# Mutating a nanobody against peptidoglycan-associated lipoprotein

The target is peptidoglycan-associated lipoprotein from a Rhodospirillaceae bacterium.

Target sequence: MTRVLFGLTTAAFVLSACQTTPSQNDDVSGLGDADSELITGALSTGDIDGLALDRPVPTLEWVSYAYGDRVLFDSDSAGLTTEGQEIVRGWADWMKMFPDIVVRIEGHCDERGTREYNLALGEKRATAVRNLLIALGVAPHRIAVVSYGKERPVVAGHTAESWSENRRGVLTLI

Starting nanobody, numbered sequentially: QVQLVESGGGLVQAEGSLRLSCLVSGDVYSLNNMGWYRQAPGKQREFVARIMVFTSNIYADSVRGRFTISKDNSKKTLYLQMGSLQPEDTAVYYCRLLGRPSYWGQGTQVTVSS

All structures and outcomes here are computed predictions, not measurements.

## Trial 1: R50G and G99V

The binder's R50, in CDR2, forms a salt bridge with target E83, lies against I87 and hydrogen-bonds to Y67's backbone. Binder G99, in CDR3, grazes target R70. Would R50G with G99V bind more weakly or more strongly than the starting design?

Result: Much more weakly, by prediction. No reliable binding position emerges. Losing arginine's charge pairing is a plausible cause, but valine could also strain CDR3.

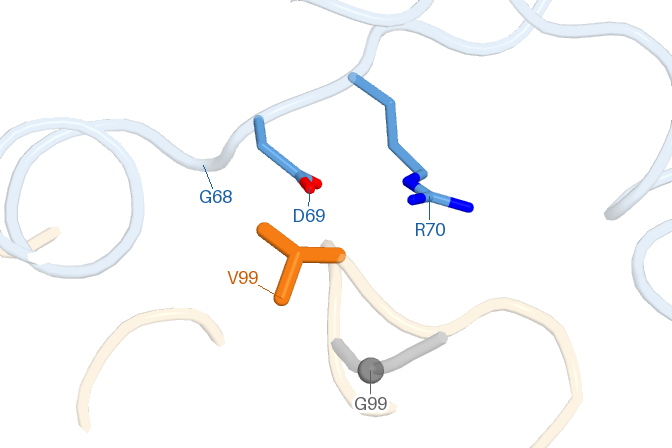
G99V laid onto the earlier pose near target G68, D69 and R70, with old side chains gray, new ones orange and target residues blue. Throughout, dashed lines are the polar contacts of just the one model drawn; a bond that most other predictions lack is treated as absent in the text.

## Trial 2: Y29R

The binder's Y29, in CDR1, brushes target S44, T45 and G46. Where does Y29R stand against the running best?

Result: About level in predicted binding, so it is not kept. The binder shifts, and arginine only skims target D47 and I48, apparently trading one marginal contact for another.

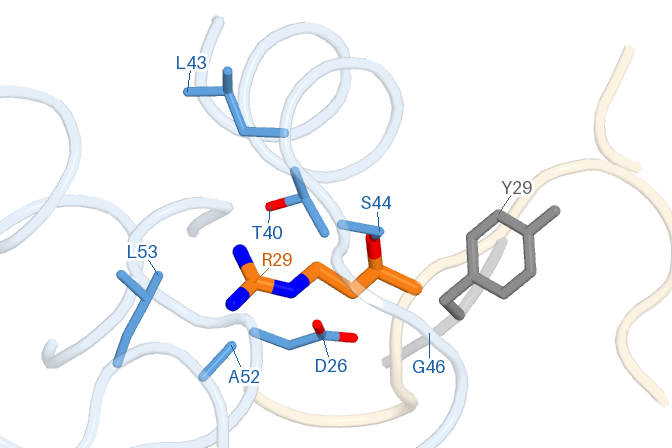
Y29R in the new pose, near target L43, S44 and G46.

## Trial 3: F54N

The binder's F54, in CDR2, rests against target D54, W62, Y65 and A66. Does F54N strengthen the hold?

Result: No, predicted binding falls sharply, and the complex becomes uncertain. Small, polar asparagine probably cannot replace a broad ring on this largely hydrophobic patch.

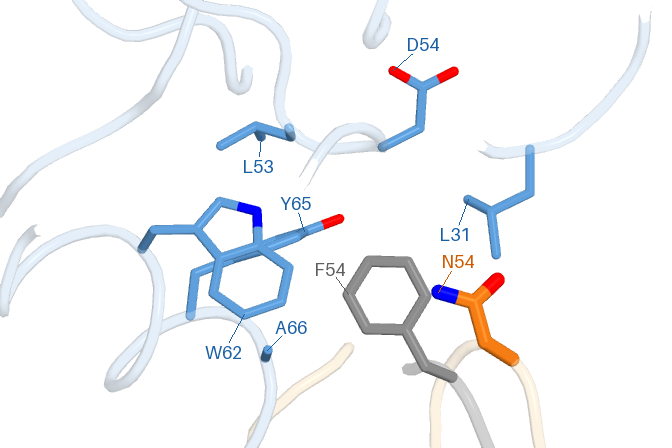
F54N laid onto the earlier pose, near target W62, Y65 and A66.

## Trial 4: P101N

In CDR3, the binder's P101 sits against target V154 and V155. Would P101N bind more weakly or more strongly?

Result: Far more weakly, the prediction says, with no dependable placement. Proline likely offers both a nonpolar surface for the valines and a stiffer loop, and asparagine supplies neither.

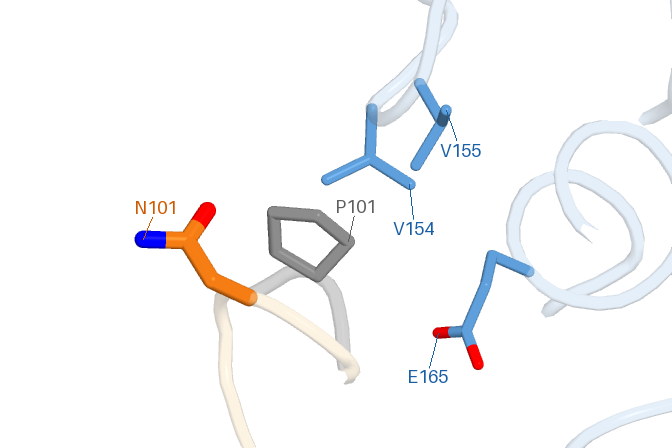
P101N laid onto the earlier pose, near target V154, V155 and E165.

## Trial 5: P101S

P101S puts a smaller polar residue in place of that same proline beside the target's valines. Where does it stand?

Result: Behind the running best in predicted binding, though by less than P101N. The pose is again uncertain, suggesting that asparagine's size was not the whole problem. Proline stays.

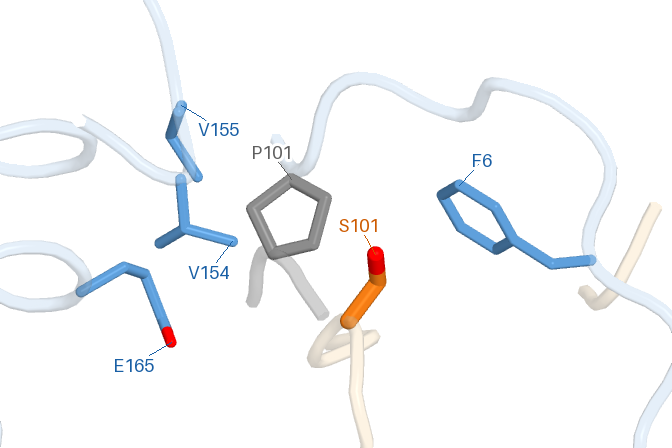
P101S with target V154, V155 and E165.

## Trial 6: S30D

The binder's S30, in CDR1, lightly touches target T45 and Y65. Does S30D tighten the grip?

Result: Yes, predicted binding strengthens, and S30D joins the running best. The binder moves, aspartate grazes target G41, A42 and Y65, and binder F54 loses its packing against Y65. These contacts do not explain the gain.

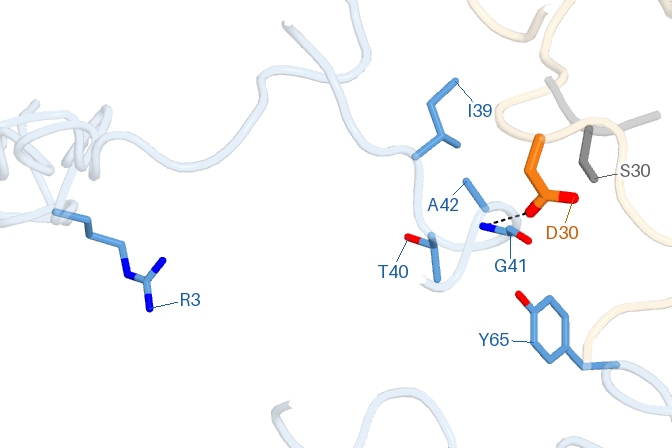
S30D with target G41, A42 and Y65.

## Trial 7: T55G

The binder's T55, in CDR2, has no lasting contact with the target. Would T55G bind more weakly or more strongly?

Result: More weakly, as modelled, so it is set aside. Glycine makes no lasting contact either, though binder V53, F54 and R100 pick up target L53, Y67 and I39, respectively. The contacts leave the decline unexplained.

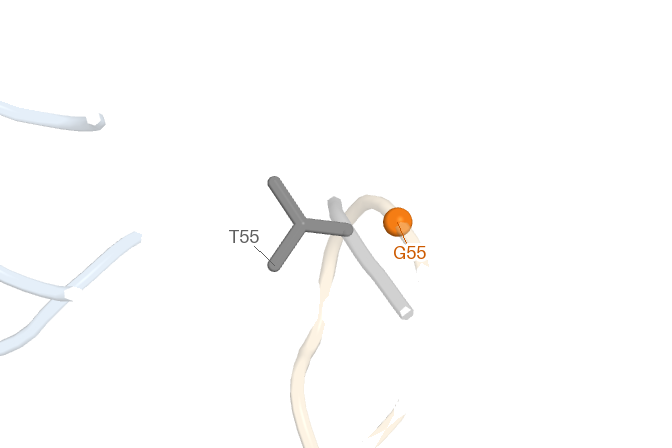
T55G in the new pose, with no target residue close enough to draw.

## Trial 8: F54L

The binder's F54 now lies against target D54, W62 and A66. Where does F54L stand?

Result: Far behind in predicted binding, without a convincing pose. Leucine is hydrophobic yet fares badly, as asparagine did, so the patch probably needs the size or flat shape of an aromatic ring.

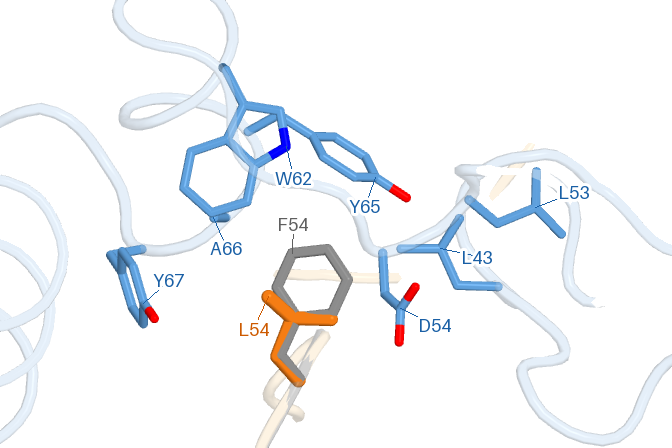
F54L laid onto the earlier pose, near target W62, Y65 and A66.

## Trial 9: L98Q

The binder's L98, in CDR3, just reaches target G68. Does L98Q strengthen binding?

Result: Yes, according to the prediction, and it is carried forward. In a shifted pose, glutamine skims target I39, G41, G68, D69 and R70, while binder Y29 gains packing with target L53, and binder W104 with target E165. Glutamine may suit these partly charged surroundings, or the gain may come from the repositioning.

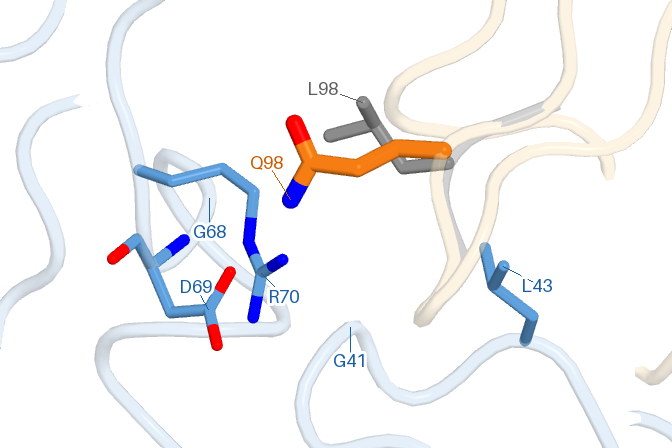
L98Q in the new pose, near target G68, D69 and R70.

## Trial 10: Y29F and V53G

Binder Y29 now shares a backbone hydrogen bond with target L43 and leans on I48 and L53. Binder V53, in CDR2, lies against target Y65 and A66. Would Y29F with V53G bind more weakly or more strongly?

Result: Probably neither; predicted binding is roughly equal, and the pair is not kept. The pose changes, with F29 against target L43 and L53, and G53 hydrogen-bonded to target A66, backbone to backbone. Binder N33, M52 and F54 gain packing, but R96 loses its salt bridge and W104 its packing, both with target E165. Gains and losses may cancel.

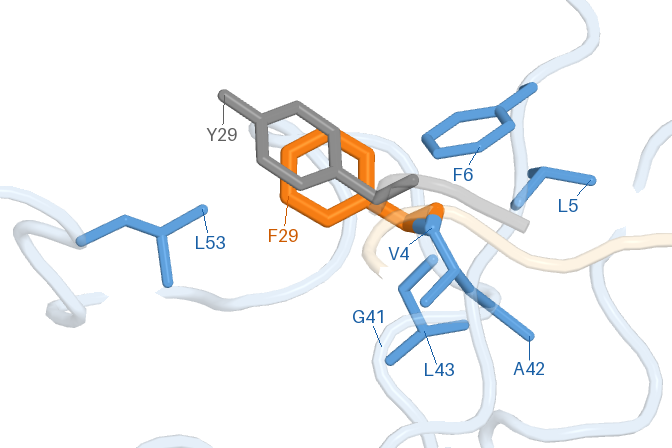
Y29F with target A42, L43 and L53.

## Trial 11: V53G and T55G

Binder V53 still lies against target Y65 and A66, while binder T55 brushes target Y67. Where does V53G with T55G stand?

Result: Ahead in predicted binding, becoming the running best. The binder shifts, and both G53 and F54 form backbone hydrogen bonds with target A66, while G55 has no stable contact. Binder N33 gains target Y67 and binder M52 gains target I87, though Y29 and W104 lose the packing gained in trial 9.

Two glycines may let CDR2 bring its backbone closer. T55G alone hurt an earlier design and V53G was never tried alone, so the credit belongs to the pair.

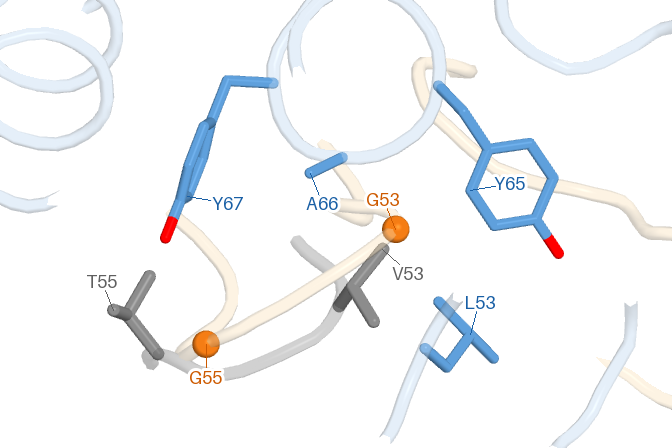
V53G and T55G with target Y65, A66 and Y67.

## Trial 12: D30E and Q98V

Binder D30 now hydrogen-bonds to target Y65 and nestles against it. Binder Q98 skims target T40, G68, D69 and R70. Does D30E with Q98V strengthen the hold?

Result: No, predicted binding stays about where it was, and neither is kept. In the shifted pose, glutamate retains the hydrogen bond, valine grazes only target M1, and binder N33 loses its packing with target Y67. Either acid seems able to serve Y65, and glutamine appears dispensable here.

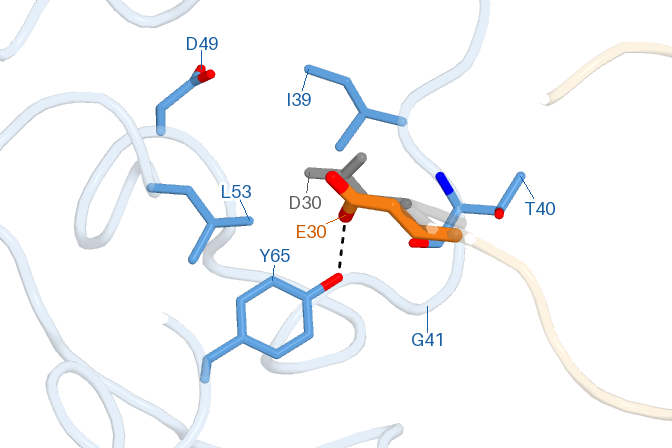
D30E with target T40, G41 and Y65.

## Trial 13: G53P

Binder G53 has a backbone hydrogen bond with target A66. Would G53P bind more weakly or more strongly?

Result: Much more weakly, by prediction. Proline presses against target Y65 and A66, but the bond disappears. The binder moves, and its V28, Y29 and D30 lose packing with target A42, T45 and Y65. Proline has no backbone NH to donate, but valine was tolerated without that bond, so the ring's rigidity probably matters too.

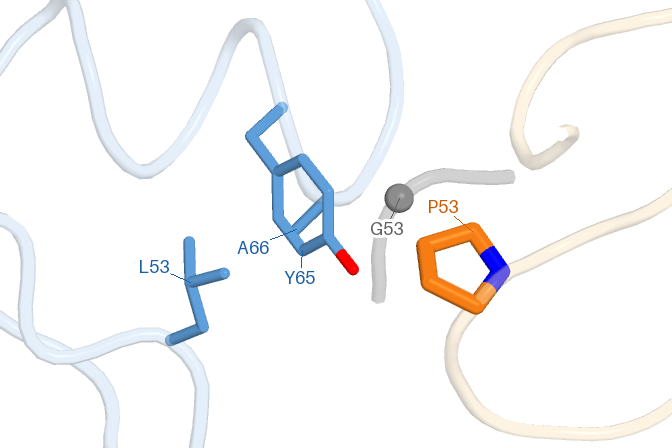
G53P with target L53, Y65 and A66.

## Trial 14: R100F and Y103L

In CDR3, binder R100 forms a salt bridge with target D69 and lies against R70, despite their like charges. Binder Y103 has no consistent target contact. Where does R100F with Y103L stand?

Result: Behind in predicted binding. Phenylalanine meets target T40, R70 and V154, while leucine makes no lasting contact. The lost salt bridge may outweigh the new packing, though Y103L could contribute indirectly.

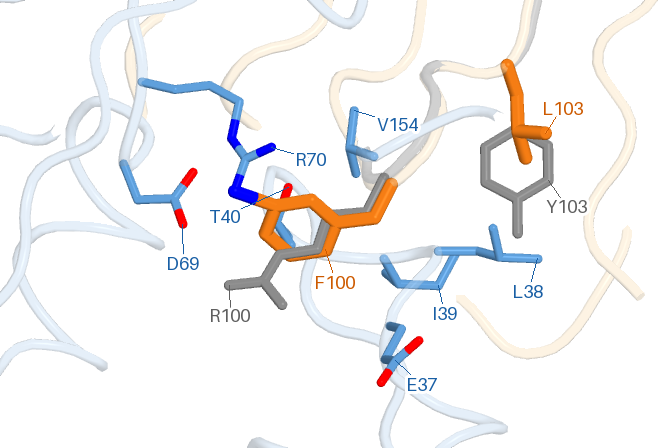
R100F and Y103L with target T40, D69, R70 and V154.

## Trial 15: Y59Q and R96G

Binder Y59, in CDR2, brushes target T82. Binder R96, in CDR3, now forms a salt bridge with target E83. Does Y59Q with R96G strengthen binding?

Result: No, predicted binding weakens. The pose shifts, and neither new residue holds a target contact. Losing the charge pair is the likelier cause, though the mutations were not separated.

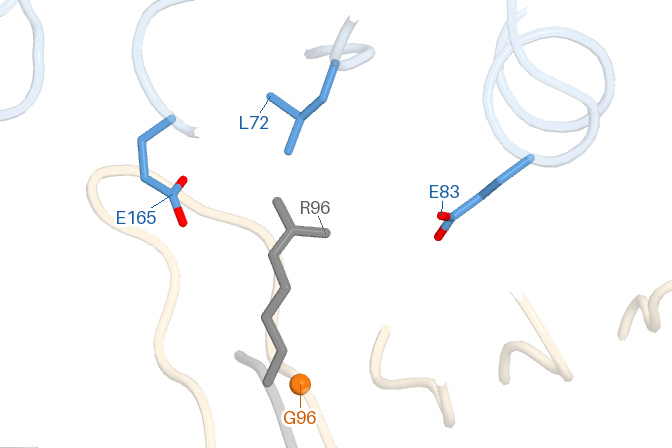
R96G with target L72, E83 and E165.

## The final design

The overall best comes from trial 11 and carries S30D, V53G, T55G and L98Q. It is predicted to bind far better than the start, with a confidently modelled interface.

Final sequence: QVQLVESGGGLVQAEGSLRLSCLVSGDVYDLNNMGWYRQAPGKQREFVARIMGFGSNIYADSVRGRFTISKDNSKKTLYLQMGSLQPEDTAVYYCRLQGRPSYWGQGTQVTVSS

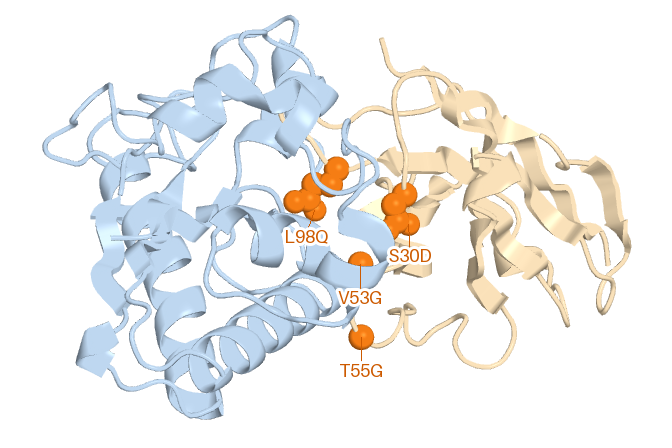
The final complex, with the target pale blue, the binder pale orange and changed side chains as orange spheres.

## What this target wants

The predictions favor an aromatic ring at binder position 54, against target L53, P56, W62, A66 and Y67. Glycines on both sides work as a pair, with the backbone of binder residues 53 and 54 bonding to target A66. In CDR1, they favor an acid at binder position 30 beside target Y65.

They also favor keeping the binder's arginines: R50 and R96 for target E83, and R100 for target D69, although each was only replaced alongside another mutation. Binder position 101 prefers proline, which ends up against target V155 and E165. Positions 29 and 98 look more forgiving, though glutamine improved on leucine at 98.

The modelled results argue against asparagine or leucine at binder position 54, proline at 53, small polar residues at 101, T55G by itself, and giving up those salt bridges.